The target is a bacterial pyridoxamine 5'-phosphate oxidase N-terminal domain-containing protein.

Target sequence: MATWGEFARVAPVLAAEGRRLFYQYGVGLGFLATVRADGGPRLHPMCPVIDEGGLYAFIVPSPKRDDLRRDGRYAMHAFTPEQVDDEFYVTGRARVVTDSVRRAALKAAYHAPVPDDHELFEFEIQQCMLAKYERRGQWPPAYTKWADGASS

Starting minibinder: GKLTASEFIQYLNDFAKAVEEDQYTVRDAFKAKRDMRRFHKEFKAAGDSEFLDFMAKNGLKSSNDLIAKFFQ

Modelled complex:
């Protein structure tokens, strides 16, 4: 697994495209898939935060947070554009960030209030895919895939 | 007719709860995002005191802050 920062260093163009699609509406927007206690899926809209080092989210006490604390497996798909059909998603494993200095720095940069009961999660990257359409509706798109360990 | 600030805030709270209960669609999430941008603009332009008080009380300065509040 790689941090977003490690991913961005080895695949900078792909990471830049993924960041652009996550942030296309002026704030990070995506859908987060988690694993319920019974093994079933859960899907939740959410606001990822990407800095130079990692892909993160502040997560309120909630069923999706309980899922991630129990089983860190996740998928995350950017909200889709309105004008093009481009897509980006990532899979991997999430973990709670316990470093108080890291949490404080990200809280300050987030610009919105972060209540104390929100936990900071880092989403490590196992695989991602970018689909780019030359023209809307013209399938298939150009696929760019990346997997940690496959590119080395 | 038109939504008041408190009706809009209640709609957002109801949406957040529906998401936790798996009673929402992807279209509902996109609508909530668009509504937060639209109504932030409309209430701010109107100088709606109830809405402005809500934003100030929660430390929210933009529609992005509003989206972050209800999607986290």
């Amino acid at each position: 697994m790689a941090t977003w920062g490690e991913f961005a260093r080895v695949a900078p163009v792909l990471a830049a495209e993924g960041r652009r699609l996550f942030y296309q509406y002026g704030v990070g927007l995506g859908f987060l898939a988690t694993v319920r206690a019974d093994g079933g899926p859960r899907l939740h809209p959410m606001c990822p935060v990407i800095d130079e080092g990692g892909l993160y989210a502040f997560i309120v006490p909630s069923p999706k947070r309980d899922d991630l604390r129990r089983d860190g497996r996740y998928a995350m798909h950017a909200f889709t554009p309105e004008q093009v059909d481009d897509e980006f998603y990532v899979t991997g494993r999430a973990r709670v960030v316990t470093d108080s200095v890291r949490r404080a720095a990200l809280k300050a940069a987030y610009h919105a209030p972060v209540p104390d009961d929100h936990e900071l999660f880092e989403f490590e990257i196992q695989q991602c895919m970018l689909a780019k359409y030359e023209r809307r509706g013209q399938w298939p798109p150009a696929y760019t895939k990346w997997a940690d360990g496959a590119s080395s | 007719g038109k939504l008041t600030a408190s009706e809009f805030i209640q709609y957002l709270n109801d949406f957040a709860k529906a998401v936790e209960e798996d009673q929402y669609t992807v279209r509902d999430a996109f609508k909530a995002k668009r509504d937060m941008r639209r109504f932030h603009k409309e209430f701010k332009a109107a100088g709606d005191s109830e809405f402005l008080d809500f934003m100030a009380k929660n430390g929210l300065k933009s529609s992005n802050d509003l989206i972050a509040k209800f999607f986290q």

Every structure and outcome here is a computer model's prediction, with no laboratory measurement behind it.

## Round 1

With Tyr24→Val, Asn64→Ala and Asp65→Ser in the starting binder, is predicted binding tightened or loosened? Greatly tightened, and this design becomes the reference.

In a binder loop, Val24 keeps tyrosine's packing against target Pro45 but gives up its backbone hydrogen bonds to target Leu43 and His44. In helix 4, Ala64 and Ser65 lose hydrogen bonds to target Gly26 and His111. Smaller side chains may let the binder settle better, as its Glu20 now reaches target Val60 and its Asp22 reaches Pro63.

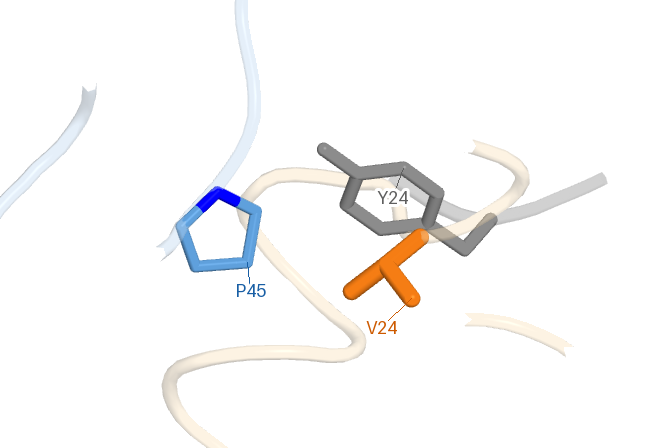
Tyr24→Val by target Pro45, with the old binder overlaid on the new pose (old side chain gray, new orange, target residues blue). These views use one predicted model apiece and draw its polar contacts as dashes; the text goes by what most predictions agree on, which may be fewer bonds.

## Round 2

Is the Lys33→Tyr, Arg37→Lys, Gln72→Arg variant predicted to bind more strongly than the reference? No, more weakly, so the reference stays.

In helix 2, Tyr33 still lies against target Tyr25 and Leu29 but cannot make lysine's salt bridge to target Glu82, while Lys37 preserves its own. At the binder's tip, Arg72 trades target Tyr110 for Val60 and new hydrogen bonds. These gains may not repay the lost charge pair.

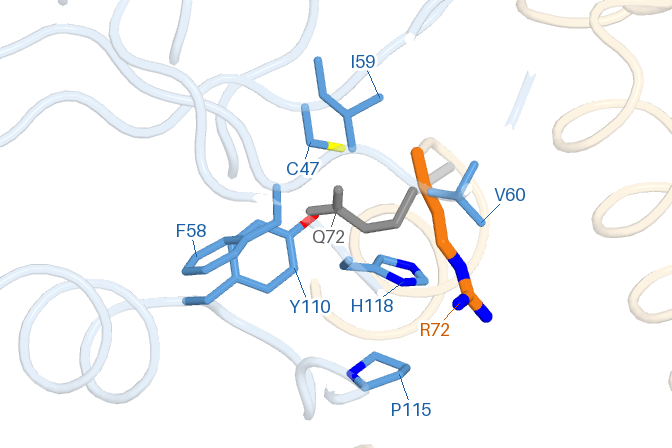
Gln72→Arg among target residues including Val60, Tyr110 and His118.

## Round 3

Should we expect Glu20→Asn and Arg37→Phe to boost binding? No, expect a steep decline, with no reliable bound structure.

In the reference, Glu20 in helix 1 rests on target Val60, and Arg37 pairs with target Glu82. Asparagine's shorter reach or phenylalanine's lack of charge could be responsible.

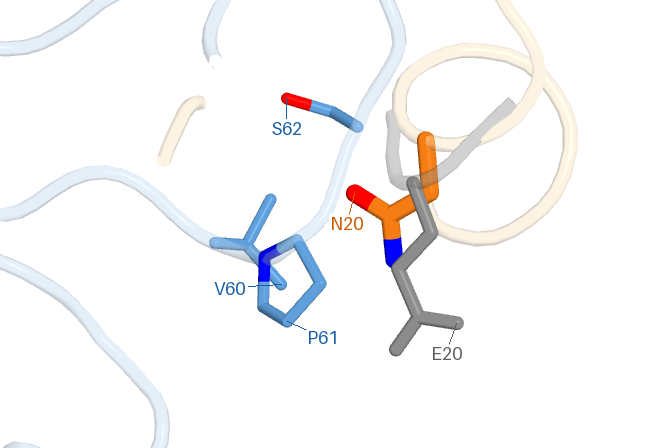
Glu20→Asn near target Val60, Pro61 and Ser62.

## Round 4

Do Val24→Asn and Gln72→Phe reduce predicted affinity? Yes, sharply, and the model cannot place the binder with confidence.

Binder Val24 offers target Pro45 a nonpolar surface, which asparagine would make polar. Binder Gln72 fits against target Tyr110 and His118, where a rigid ring may be awkward.

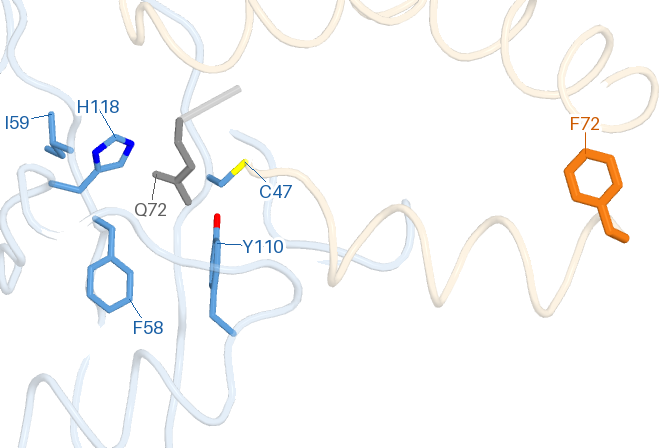
Gln72→Phe near target Tyr110 and His118, with the variant overlaid on the earlier pose.

## Round 5

True or false: with Phe30→Ile and Ser49→Lys, the binder is predicted to bind less well than the reference. True, far less well, and its position is uncertain.

Phe30 in helix 2 covers target Phe31 and Phe79, and isoleucine is smaller but still hydrophobic. Ser49 in helix 3 has no lasting contact with the target. The contacts do not explain so large a drop.

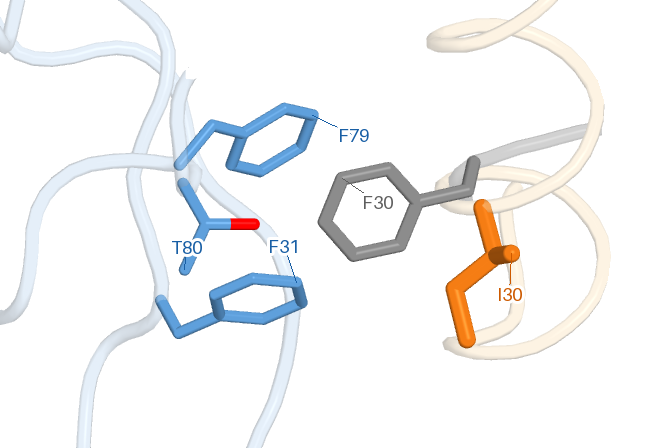
Phe30→Ile beside target Phe31, Phe79 and Thr80.

## Round 6

True or false: the Asn58→Leu, Ala64→Met variant is modelled as binding less tightly than the reference. True, much less tightly, with no dependable pose.

Asn58 in helix 3 only grazes target Pro113, while binder Ala64 sits against target Val27. Methionine may need more room than that spot offers, though its effect cannot be separated from leucine's.

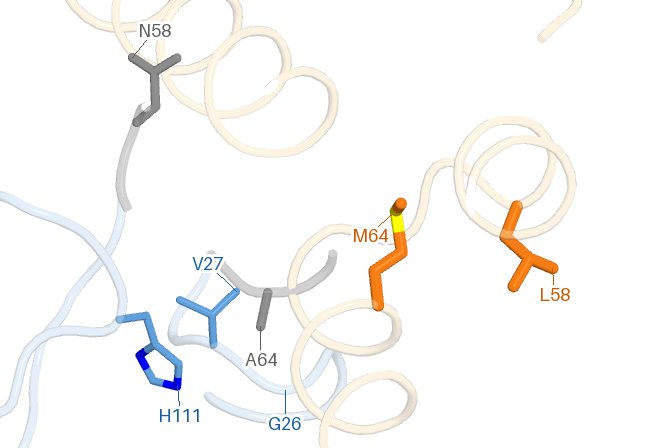
Ala64→Met and Asn58→Leu, overlaid on the earlier pose, with target Gly26, Val27 and His111.

## Round 7

With Phe30→Ile and Lys69→Phe, is predicted binding tightened or loosened? Tightened, and both mutations enter the reference.

Binder Ile30 keeps target Phe79 and exchanges Phe31 for Thr80. In helix 4, Lys69 only brushed target Ala112, whereas Phe69 lies against both Ala112 and Pro113, a nonpolar patch suited to a ring. Ile30 also appeared in round 5, so its effect apparently depends on the accompanying change.

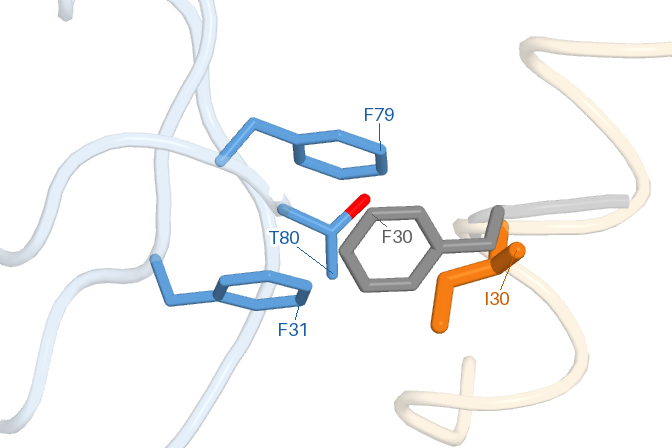
Phe30→Ile with target Phe31, Phe79 and Thr80.

## Round 8

Is the Val19→Glu, Asp22→Glu, Arg37→Glu variant a stronger predicted binder than the reference? No, it is far weaker.

Binder Val19 and Asp22 both hydrogen-bond to target Lys64, and Asp22 also forms a salt bridge with it. The variant loses these links, with the longer Glu22 pairing with target Arg42 instead. Binder Glu37 loses the salt bridge to target Glu82, which would now repel it. Both sites plausibly contribute.

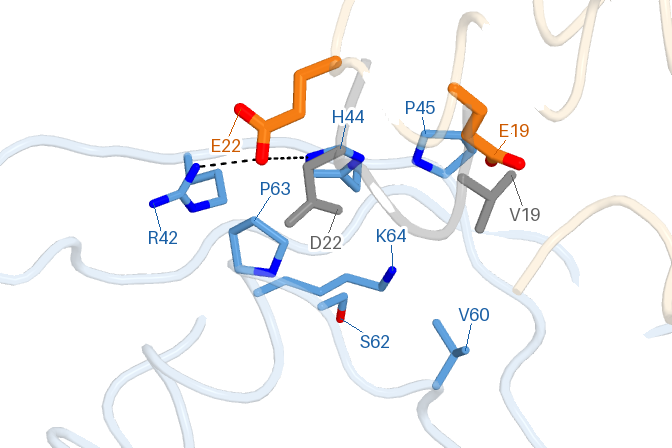
Asp22→Glu and Val19→Glu around target Arg42, His44, Pro63 and Lys64.

## Round 9

Should we expect Ile30→Gln and Ser65→Trp to boost binding? No, expect a large fall, with no trustworthy complex.

Glutamine would put a polar group where binder Ile30 meets target Phe79 and Thr80. Binder Ser65 only skims target His111 and Ala112, but that need not mean there is space for tryptophan.

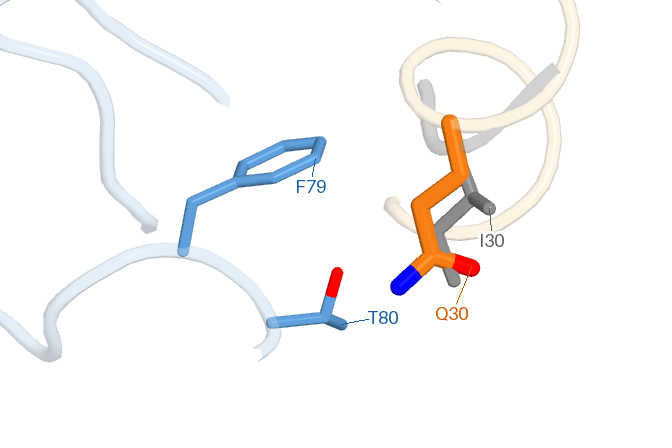
Ile30→Gln by target Phe79 and Thr80, with the variant overlaid on the earlier pose.

## Round 10

Do Val24→Tyr and Phe69→Tyr reduce modelled affinity? Yes, greatly, and no convincing pose emerges.

Binder position 24, against target Pro45, regains its original bulk, which may no longer fit. Binder position 69 gains a hydroxyl near target Ala112 and Pro113, whose side chains cannot hydrogen-bond with it. Either could be costly.

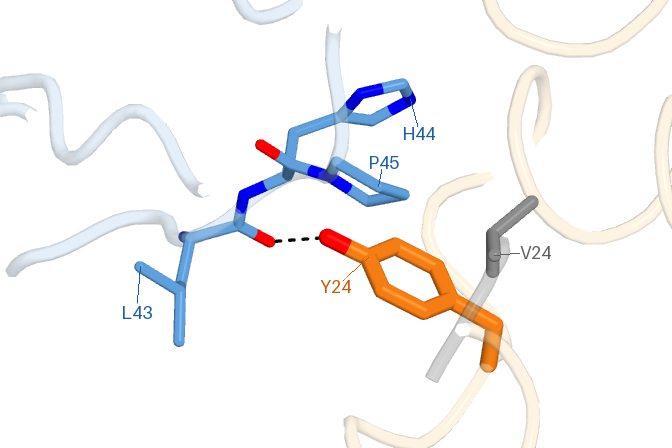
Val24→Tyr beside target Leu43, His44 and Pro45.

## Round 11

True or false: with Ala29→Met and Phe71→Trp, predicted binding falls below the reference. True, far below.

Met29 in helix 2 keeps target Phe31 and Pro45 but loses alanine's contact with Phe79. Trp71 in helix 4 keeps target Pro45 and swaps Leu29 for Phe79. Binder Glu20 and Asp22 also lose contacts, suggesting that the extra bulk shifts the whole binder.

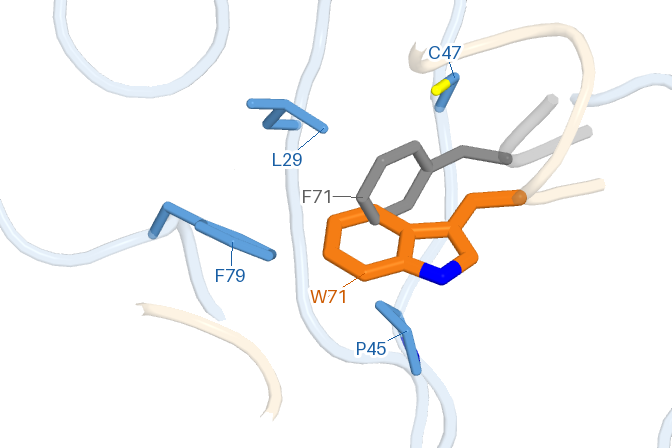
Phe71→Trp among target Leu29, Pro45, Cys47 and Phe79.

## Round 12

True or false: the Val24→Glu, Ala64→Asp variant is expected to bind less tightly than the reference. True, by a wide margin, and the model finds no firm placement.

Binder Val24 and Ala64 make nonpolar contacts with target Pro45 and Val27, respectively. Acids there would probably have to shed water without gaining a charged partner.

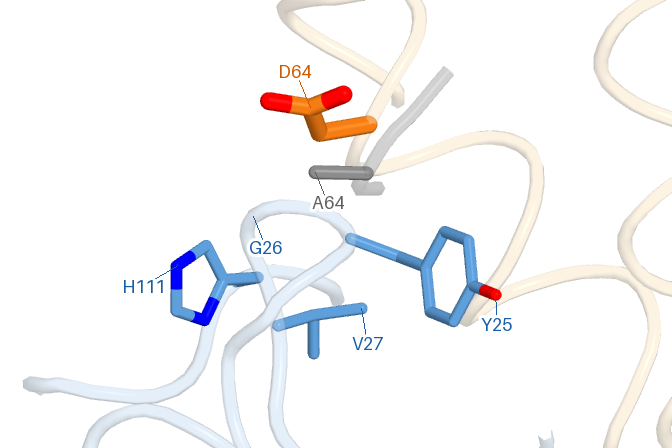
Ala64→Asp near target Gly26, Val27 and His111, with the variant overlaid on the earlier pose.

## Round 13

With Asp22→Arg and Val26→Leu, is predicted binding tightened or loosened? Much loosened, leaving the pose unresolved.

Arginine replaces the binder's acidic partner for target Lys64 with a like charge, so repulsion is plausible. Leucine also enlarges the helix 2 residue that touches target Phe31.

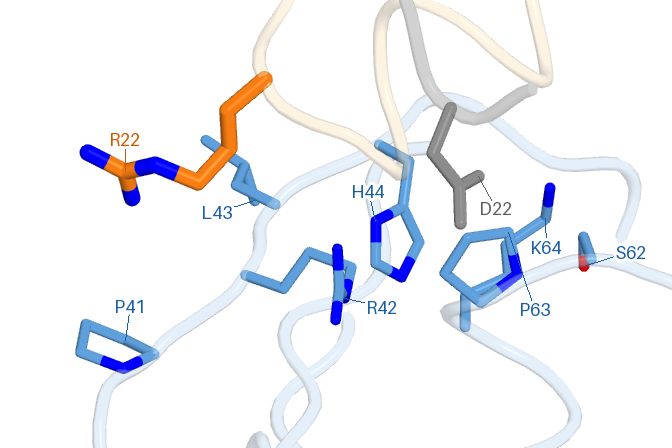
Asp22→Arg near target Arg42, His44 and Lys64, with the variant overlaid on the earlier pose.

## Round 14

Is the Asp22→Lys, Ser65→Thr variant predicted to be a stronger binder than the reference? No, a much weaker one, again without a credible pose.

Threonine adds just a methyl group near target His111 and Ala112. The likelier cause is binder Lys22, a second positive replacement for the aspartate that pairs with target Lys64.

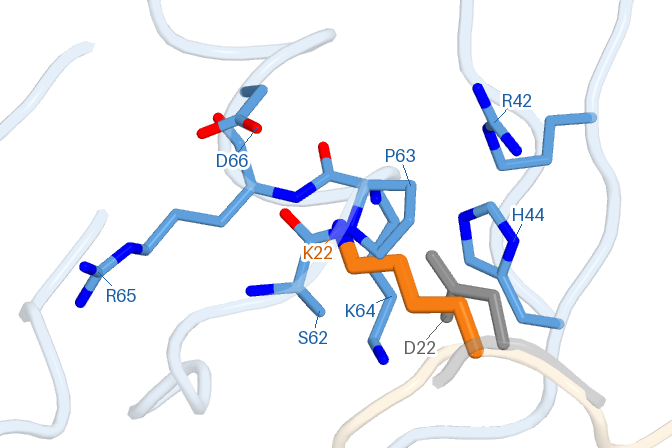
Asp22→Lys near target Arg42, Pro63 and Lys64, with the variant overlaid on the earlier pose.

## Round 15

Should we expect Val19→Tyr and Gln23→Asn to boost binding? Yes, a boost is likely, and this becomes the reference.

In helix 1, Val19 offered only a backbone hydrogen bond to target Lys64. Tyr19 spreads across target His44, Pro45, Val60 and Lys64 and hydrogen-bonds to the Pro45 backbone, apparently filling unused space. In the binder's loop, Asn23 lightly touches target His44, where glutamine had no steady contact. Binder Val24 and Phe71 also gain backbone hydrogen bonds to target His44 and Cys47, respectively.

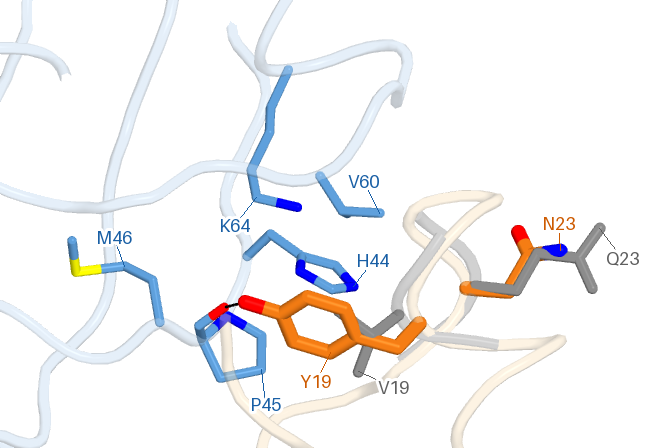
Val19→Tyr and Gln23→Asn with target His44, Pro45, Val60 and Lys64.

## Round 16

Do Val26→Pro, Lys33→Pro and Ser49→Lys reduce predicted affinity? No, affinity seems to increase, and all three are kept.

In helix 2, Pro26 retains target Phe31, while Pro33 retains target Tyr25 and Leu29 but loses Phe79. Binder Lys49, like the serine, stays off the interface. Binder Ala29 and Ile30 regain target Phe31, although Arg37 loses its salt bridge to target Glu82. Proline often disrupts helices, but here it may reshape this one usefully.

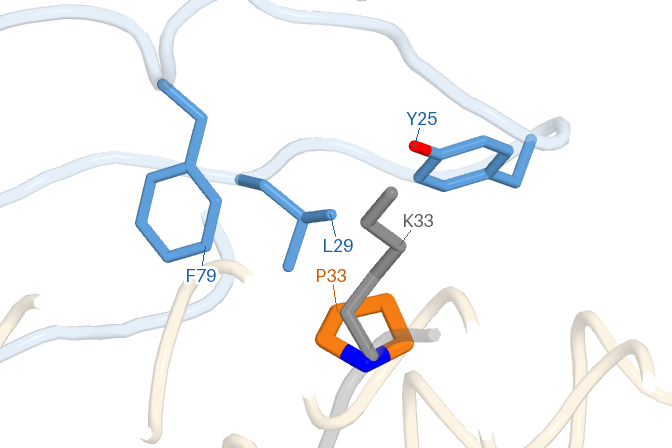
Lys33→Pro with target Tyr25, Leu29 and Phe79.

## What the predictions favor

The round 16 design is the best overall, with a confidently modelled interface and far better predicted binding than the start. It carries the mutations of rounds 1, 7, 15 and 16.

Final sequence: GKLTASEFIQYLNDFAKAYEEDNVTPRDAIKAPRDMRRFHKEFKAAGDKEFLDFMAKNGLKSSASLIAFFFQ

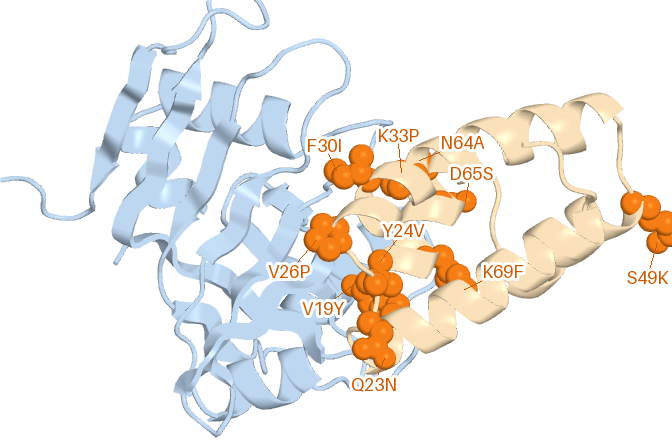
The final complex, with the target pale blue, the binder pale orange and side chains changed from the start as orange spheres.

Because mutations always came in groups, these preferences are inferences. Around target His44, Pro45 and Lys64, the predictions favor a large aromatic at binder position 19, a short acid at 22 and a compact nonpolar residue at 24, with Glu20 on target Val60.

The target's Tyr25, Leu29, Phe31 and Phe79 suit modest nonpolar side chains on helix 2: the binder's Pro26, Ala29, Ile30 and Pro33. A positive partner for target Glu82 is a recurring feature, finally supplied by binder Arg34.

In helix 4, the predictions favor small residues at 64 and 65 and phenylalanine at 69, by target Ala112. Binder Phe71 sits against target Leu29, Pro45 and Phe79, followed by Gln72 against target Tyr110 and His118.

The changes to avoid in the binder are a positive charge or longer acid at 22, polar or bulky residues at 24, an acid at 64, and added bulk at 29, 64, 65 or 71.